# Minibinder mutations against a carboxypeptidase regulatory-like domain

This site posed a mixed chemical problem: exposed hydrophobic side chains lay beside aspartates and polar groups, which are costly to bury without partners. The target was a carboxypeptidase regulatory-like domain-containing protein from Planctomycetia, and the binder had 70 residues and two helices. All structures were predicted, and the binding outcomes rested on those models rather than on measurement.

Target sequence: MTLVGVRDKVGLGPILLVALLLGCSGDTGPQRYRVSGTVTHQGTPVPIGTIQFTPDASQGNSGPPAFSDIKDGKYDTDVTGKGFIGGPHIVAVDAFSGQNIDPDLLPSGKPLLLGYQKAFDLPKNQDVTLDLELTAK

Starting binder: VPDEYDEDEMEYYRRKFRPMFRRFRRRYRRYKRKRRRGRRKDKEFEEILRIFLIIFMRFMKRFLLFFRAR

A model of the two together, with the target as the first chain:
């Protein structure tokens, strides 16, 4: 056995195996669940928007937010975002008209409603469907 | 710690922010050219710009909260 052979075997094999196992470290975080559903404003599907679910720290919850794009009144965190962990959350929505009145500055159109918020208690162990009707004050 | 959990949200909004800023520069340059020729559109542009700034400030709030939550 040559000195080169020992160096190659030790340096390459174990490091690659450890790197592959460490690559699964993304699974060490809490399991995330999918939230999906519809978003309407005054009974009409929201053409374009964003939805975010932030753990409610005032209720003792913590963790990463879930989020998704809203398109044609629908959202799905598995399609354009990331799922939730569960417990109390604050849902936040920004909704746009989709009317392209200025393609550079307002490509999603004028806002329909900005800064909508509502508290929800999300389940800790399952996917959920959550439909929202955005209310103006 | 909650701020470390926001990295995916930060990346999501960063991808929206860069095109928004680029489009703003492009639109403002066009506005300046038209202003040299005429000023009948200034009120419409000012209203559109006001709406844009409101949306832009909402995105910037998320960036500022991310950097402050250390």
């Amino acid at each position: 056995m040559t000195l080169v052979g020992v160096r190659d075997k030790v340096g390459l094999g174990p490091i690659l195996l450890v790197a592959l196992l460490l690559g699964c470290s993304g699974d060490t975080g809490p399991q995330r669940y999918r939230v999906s559903g519809t978003v309407t404003h005054q009974g009409t599907p929201v053409p374009i928007g964003t939805i975010q679910f932030t753990p409610d720290a005032s209720q003792g919850n913590s963790g990463p937010p879930a989020f998704s794009d809203i398109k044609d009144g629908k959202y799905d965190t598995d399609v354009t975002g990331k799922g939730f962990i569960g417990g109390p959350h604050i849902v936040a929505v920004d909704a746009f008209s989709g009317q392209n009145i200025d393609p550079d500055l307002l490509p999603s159109g004028k806002p329909l409603l900005l800064g909508y918020q509502k508290a929800f208690d999300l389940p800790k162990n399952q996917d959920v469907t959550l439909d929202l009707e955005l209310t103006a004050k | 710690v909650p701020d470390e959990y926001d990295e995916d949200e930060m990346e999501y909004y960063r991808r929206k922010f860069r095109p928004m800023f680029r489009r703003f520069r492009r639109r403002y340059r066009r506005y300046k050219r038209k202003r040299r020729r005429g000023r009948r559109k200034d009120k419409e542009f000012e209203e559109i710009l006001r709406i844009f700034l409101i949306i832009f400030m909402r995105f910037m709030k998320r960036f500022l909260l991310f950097f402050r939550a250390r």

Each round mutated the parent sequence, the best binder so far, and was compared with it. Variants were carried forward only where stated.

## The leucine loop and the polar strands

Round 1 introduced F45Y and F52L in helix 2, where both phenylalanines had packed against target Leu105, in a loop. Due to these mutations, the predicted interaction was severely undermined. No reliable pose emerged. The hydrophobic cover over Leu105 may have suffered, but neither mutation was tested alone.

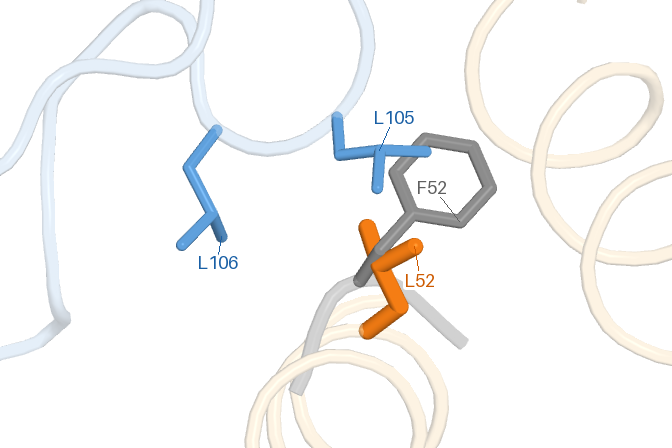
F52L beside target Leu105 and Leu106, with the old side chain gray, the new one orange and target residues blue. In every panel, a dashed line is a polar contact in that particular model; only those that persist from model to model count as bonds in the text.

Round 2 combined K16Q in helix 1 with R62I in helix 2. Lys16 had formed a salt bridge with target Asp69, and Arg62 a hydrogen bond with target Gln52. The predicted consequence was greatly weakened binding. The binder could not be placed confidently, perhaps because glutamine lacks the charge and isoleucine cannot hydrogen-bond through its side chain.

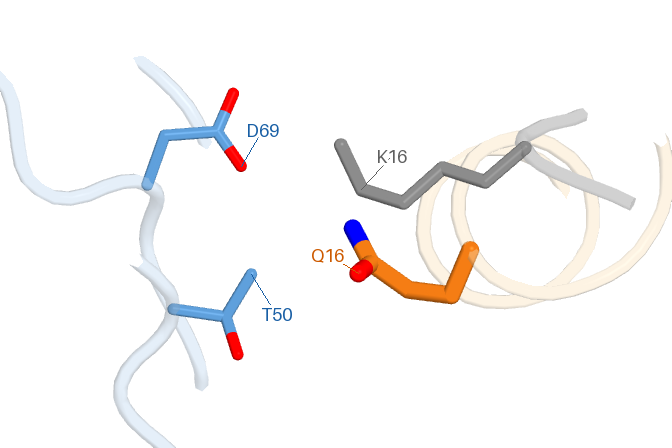
K16Q near target Thr50 and Asp69.

Round 3 made Y12M, I48N and M57E. Tyr12 had lain against target Phe67 and hydrogen-bonded to Asp69, Ile48 had touched target Asp102, Leu105 and Leu106, and Met57 had no steady partner. The variant was thought to be about as able to bind. Met12 kept only Phe67, while Asn48 hydrogen-bonded to Asp102 and still touched both leucines, possibly offsetting losses elsewhere.

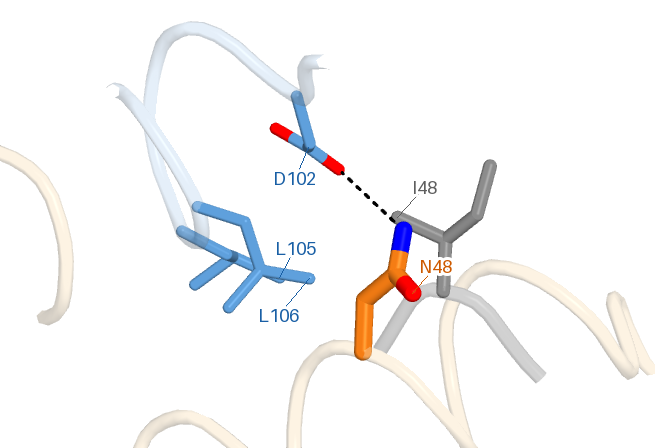
I48N with target Asp102, Leu105 and Leu106.

Round 4 changed helix 1 with D6E, Y13I and F24Q. Asp6 had grazed target Pro65, Tyr13 had hydrogen-bonded to target Gln52, and Phe24 had rested on target Leu105. Due to these changes, the modelled interaction was badly undermined. The pose was uncertain; placing polar glutamine against a leucine was one plausible cost.

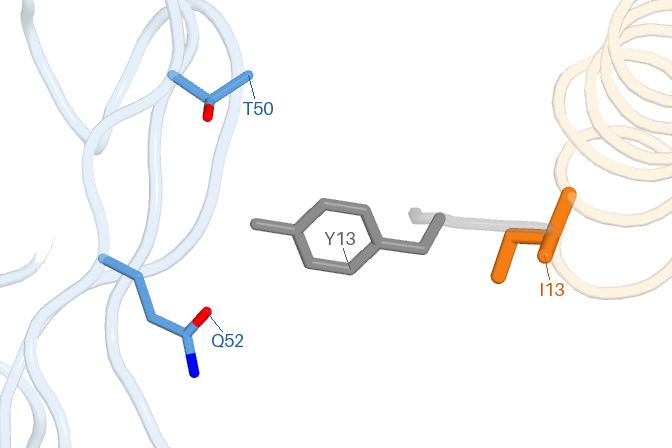
Y13I, overlaid on the parent's pose, near target Thr50 and Gln52.

Round 5 brought K16M, R27P and R58I. The old residues had formed salt bridges with target Asp69, Asp102 and Asp94, respectively. The expected consequence was much weaker binding. No dependable complex was modelled. Besides the lost charges, proline probably disturbed helix 1, since it lacks a backbone NH.

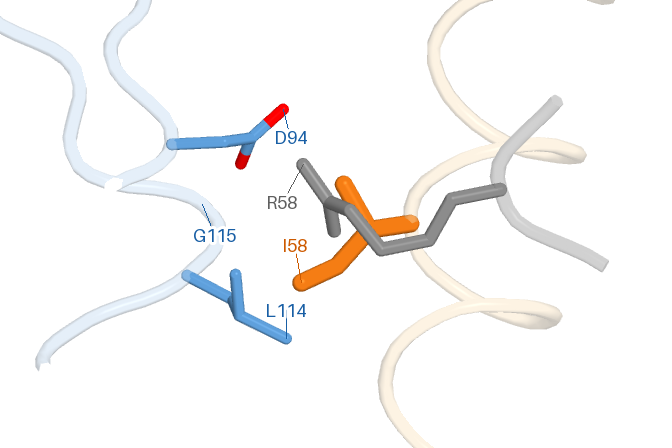
R58I beside target Asp94, Leu114 and Gly115.

Round 6 paired R23N with F52V, at residues that had touched target Asp104 and Leu105, respectively. The variant was predicted to bind about as well as the parent. Asn23 hydrogen-bonded to the backbone of Asp104, Val52 still reached Leu105, and binder Met20 joined it there. An aromatic ring at 52 was apparently dispensable in this combination.

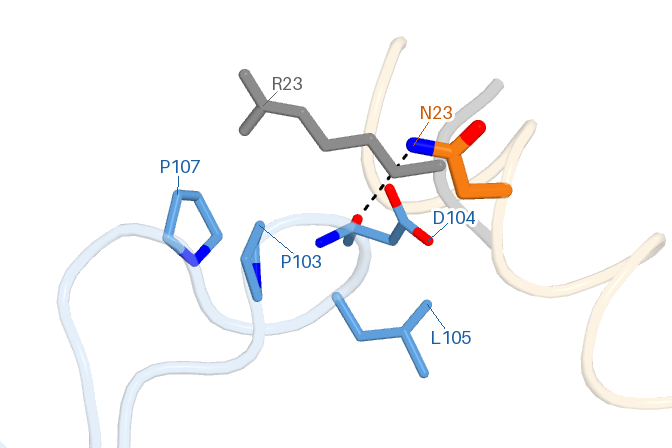
R23N near target Pro103, Asp104, Leu105 and Pro107.

Round 7 made Y12L, Y13H and F45M. The tyrosines had engaged target Phe67, Asp69 and Gln52, and Phe45 had touched target Leu105. The predicted interaction was essentially undisturbed. The pose shifted, leaving Leu12 and His13 without steady partners and Met45 only brushing target Asp102. New salt bridges from binder Arg23 and Arg27 to target Asp104 may have compensated.

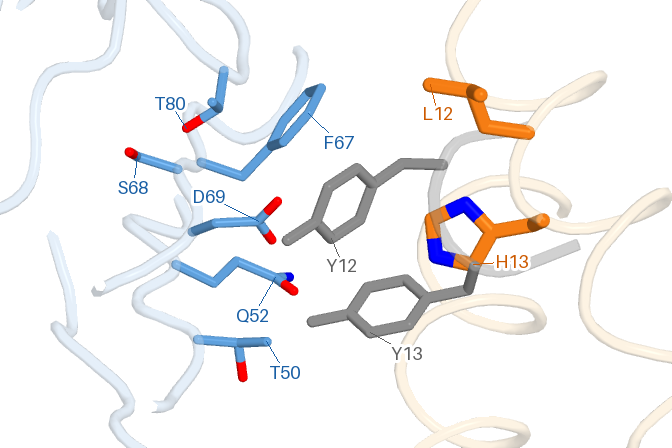
Y12L and Y13H near target Thr50, Gln52, Phe67 and Asp69.

Round 8 introduced R23W, F45L and I51V. Arg23 had contacted target Asp104, Phe45 target Leu105, and Ile51 target Leu106, Lys110 and Pro111. The computed consequence was sharply weakened binding. With no trustworthy pose, crowding by tryptophan and thinner packing from the smaller residues remained guesses.

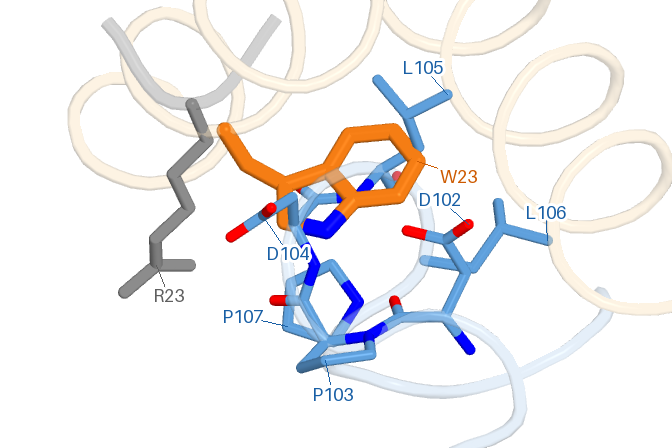
R23W, overlaid on the parent's pose, beside the target loop from Asp102 to Pro107.

## The aspartates and the proline-rich loop

Round 9 combined Y5I and R58H. Tyr5 had leaned on target Pro64, while Arg58 had paired with target Asp94 and touched Leu114. The variant was thought to be roughly as able to bind. Ile5 had no steady contact, and His58 lay against Asp94 and Leu114 without a salt bridge, suggesting that this charge pair was optional.

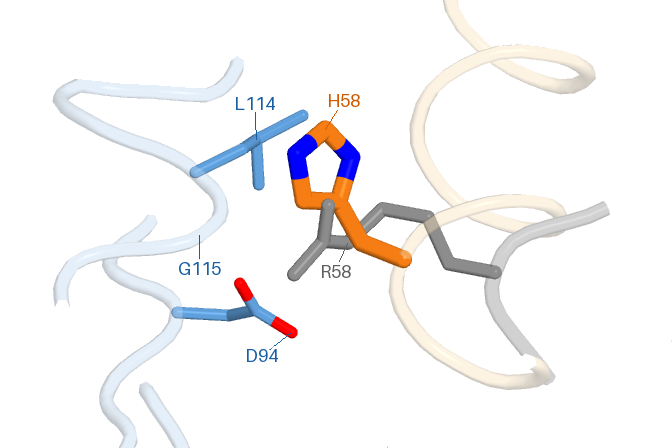
R58H with target Asp94, Leu114 and Gly115.

Round 10 made Y5H, I51M and R58T, at residues that had contacted target Pro64, the Leu106–Pro111 stretch and Asp94, respectively. The modelled interaction was again largely undisturbed. His5 touched target Gly63 and Pro64, Met51 kept isoleucine's partners, and Thr58 only skimmed the surface. Methionine seemingly supplied enough hydrophobic bulk at 51.

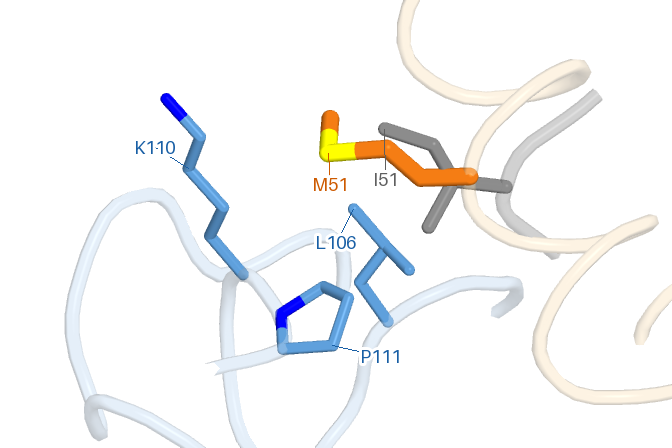
I51M against target Leu106, Lys110 and Pro111.

Round 11 introduced R23Q and R27H. Both arginines had touched target Asp104, and Arg27 had also contacted Leu105 and formed a salt bridge with Asp102. The predicted consequence was weakened binding. The placement was unreliable, plausibly because glutamine and the short, mostly neutral histidine offered this acidic loop little positive charge.

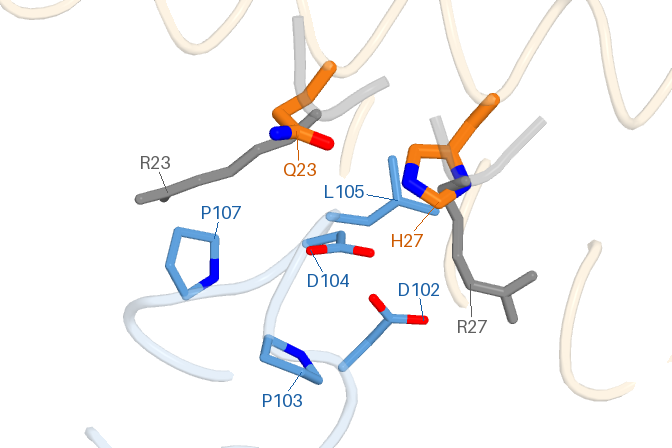
R27H and R23Q near target Asp102, Pro103, Asp104, Leu105 and Pro107.

Round 12 combined Y5E, I48N and F66V. Tyr5 had touched target Pro64, Ile48 the target's leucine loop, and Phe66 nothing consistently. The variant was thought to be better able to bind, and became the parent sequence. Glu5 had no steady partner, Asn48 hydrogen-bonded to target Asp102, and Val66 met target Pro65. Binder Glu9 gained a salt bridge to target Arg32, and binder Arg62 moved its hydrogen bond to target Thr50. Since I48N had brought no net gain in round 3, the combination probably mattered.

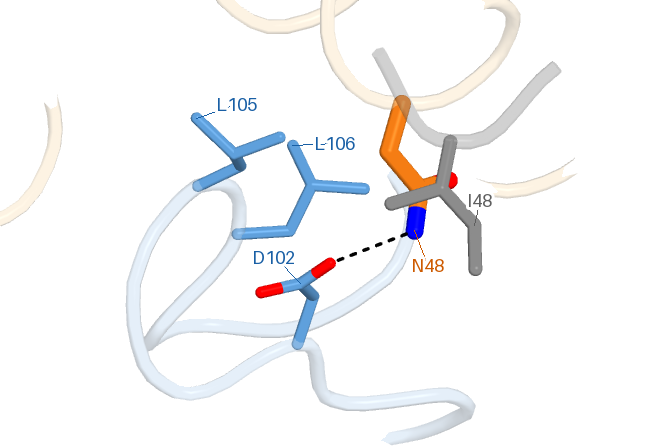
I48N beside target Asp102, Leu105 and Leu106.

Round 13 made E4D and F52M. Glu4 had lacked a steady partner, and Phe52 had rested on target Leu105. Due to this pair, the predicted interaction was undermined. Asp4 stayed free and Met52 still touched Leu105, so the contacts did not explain the decline.

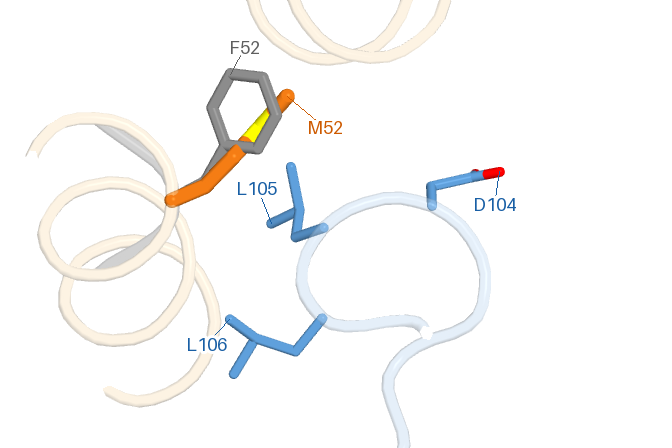
F52M near target Asp104, Leu105 and Leu106.

Round 14 introduced D6S, Y12E and R58S. Asp6 had grazed target Lys82, and Tyr12 had engaged target Phe67 and Asp69. Arg58 had paired with target Asp94 and touched Leu114 and Gly115. The predicted consequence was strengthened binding, and this variant became the parent sequence. Ser6 had no steady contact, Glu12 brushed Phe67, and Ser58 hydrogen-bonded to Asp94. In the shifted pose, binder Ile54 reached Leu114 and binder Arg62 formed a salt bridge with Asp94, while binder Lys16 lost its own. The small serine may have made room, though it was not tested alone.

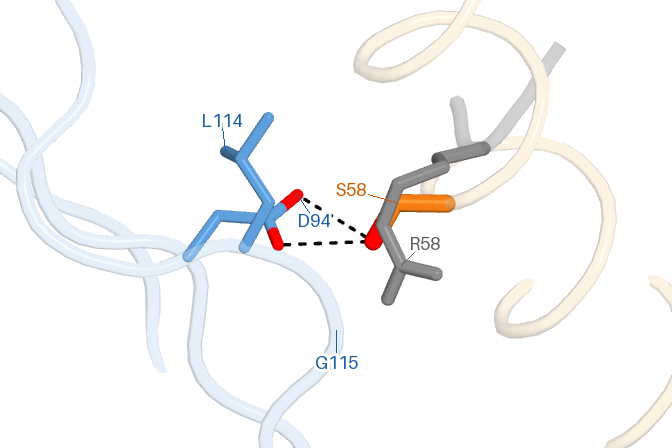
R58S with target Asp94, Leu114 and Gly115.

## The strand face and its borders

Round 15 made E9H, F24V and R62S. Glu9 had contacted target Pro65, Phe67 and Lys82, and Phe24 had grazed target Leu105. Arg62 had engaged target Gln52, Ala92 and Asp94. The variant was thought to be far less able to bind. Its pose was unresolved; serine was probably too short to span arginine's partners, though the other mutations could have contributed.

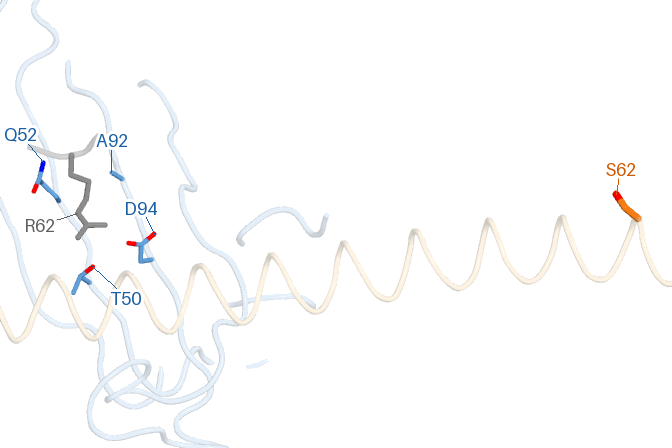
R62S, overlaid on the parent's pose, near target Thr50, Gln52, Ala92 and Asp94.

Round 16 combined R23Q, I54L and I55M. Arg23 had formed a salt bridge with target Asp104, both isoleucines had touched target Leu114, and Ile55 also Phe96. The computed interaction was effectively undisturbed. Gln23 hydrogen-bonded to the backbone of Asp104, Leu54 loosened on Leu114, and Met55 kept both partners. Tolerance of R23Q here suggested that R27H had been the costlier change in round 11, although the parents differed.

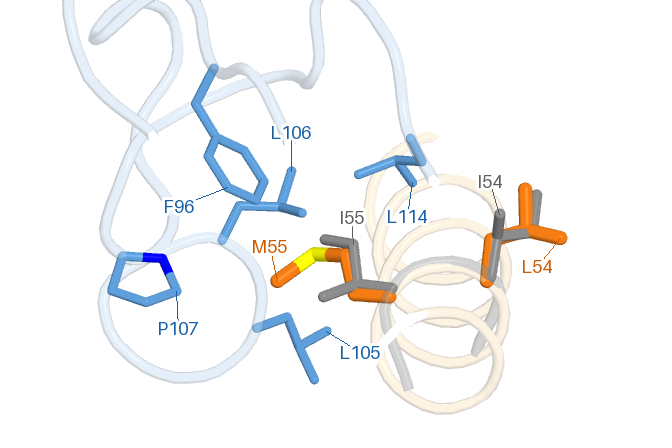
I55M and I54L near target Phe96, Leu105, Leu106, Pro107 and Leu114.

Round 17 paired F52Y with R62L. Phe52 had contacted target Leu105, and Arg62 target Gln52, Ala92 and Asp94. The expected consequence was greatly weakened binding. No convincing pose remained. Leucine could not replace arginine's polar bonds, and tyrosine's hydroxyl may have suited Leu105 poorly.

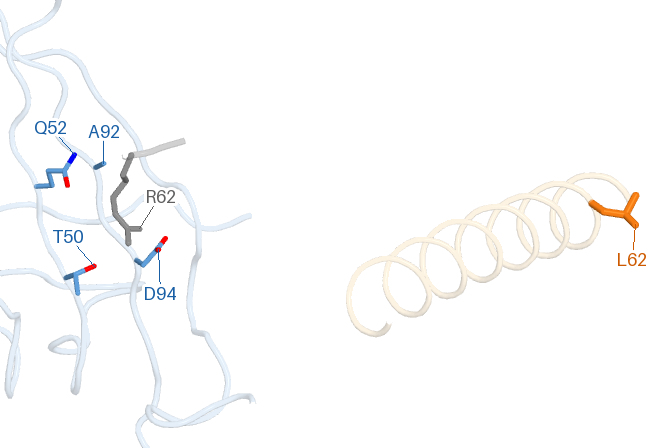
R62L, overlaid on the parent's pose, beside target Thr50, Gln52, Ala92 and Asp94.

Round 18 introduced E9Y and Y13L. Glu9 had touched target Pro65 and Phe67 and paired with Lys82, while Tyr13 had hydrogen-bonded to target Gln52. The variant was predicted to be better able to bind, and became the parent sequence. Tyr9 took over the bond to Gln52 and packed against Pro65 and Phe67, with Leu13 only brushing Gln52. One tyrosine thus seemed to serve both polar and hydrophobic partners. Binder Phe24 and Leu49 also settled onto target Leu105.

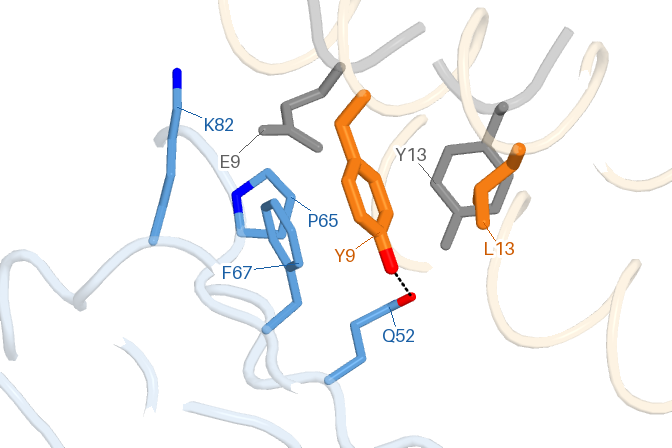
E9Y and Y13L with target Gln52, Pro65, Phe67 and Lys82.

Round 19 made K61A and R62Q. Lys61 had grazed target Gln117, whereas Arg62 had bonded to target Thr50, Gln52 and Asp94 and touched Ala92. Due to these mutations, the predicted interaction was severely undermined. The binder had no credible placement. Given how little Lys61 touched, losing arginine's charge and reach was the likelier cause.

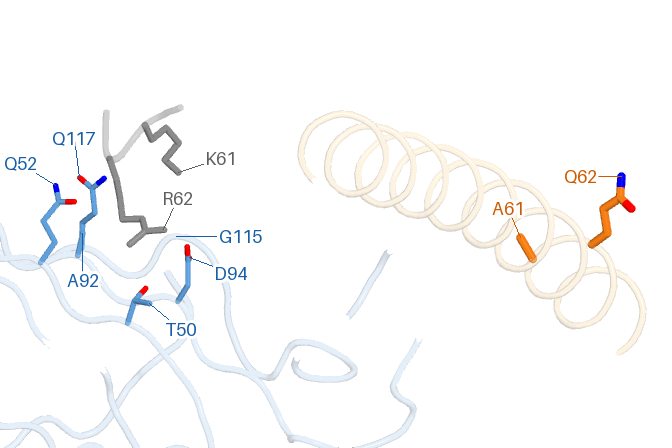
R62Q and K61A, overlaid on the parent's pose, near target Thr50, Gln52, Ala92, Asp94, Gly115 and Gln117.

## What the predictions favored

The best design came from round 18 and carried Y5E, D6S, E9Y, Y12E, Y13L, I48N, R58S and F66V. It had a confidently modelled interface and was predicted to bind far better than the start.

Final binder: VPDEESEDYMEELRRKFRPMFRRFRRRYRRYKRKRRRGRRKDKEFEENLRIFLIIFMSFMKRFLLVFRAR

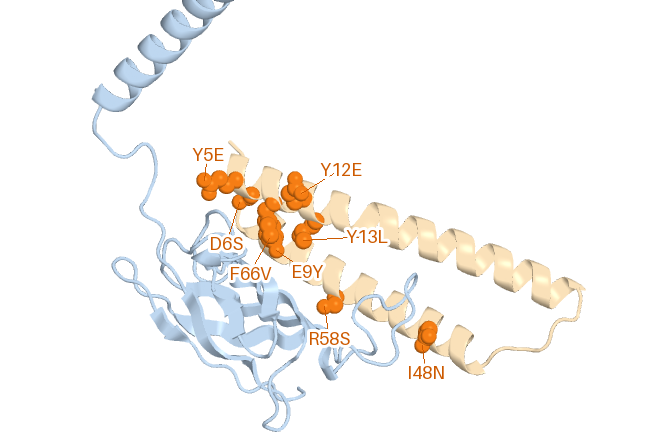
The final complex, with the target pale blue, the binder pale orange and side chains that differ from the start as orange spheres.

On the strand face, the predictions favored arginine at binder position 62, reaching target Thr50, Gln52 and Asp94. Alongside it, they favored a small polar residue at 58 and a tyrosine at 9 spanning target Gln52, Pro65 and Phe67. At the edge, binder Glu5 paired with target Arg32, and binder Val66 touched Pro65.

At the leucine loop, the models favored positive charge at binder position 27 for target Asp102 and Asp104, with arginine or a neutral amide at 23. Hydrophobic binder residues at 24, 45, 49 and 52 covered target Leu105, while those at 51, 54 and 55 covered target Leu106, Pro111, Phe96 and Leu114. Binder position 48 accepted asparagine.

The predictions argued against replacing binder Arg62, Arg27 or Phe24, and against proline within a helix. Every variant with such a change fared worse, although each also carried other mutations.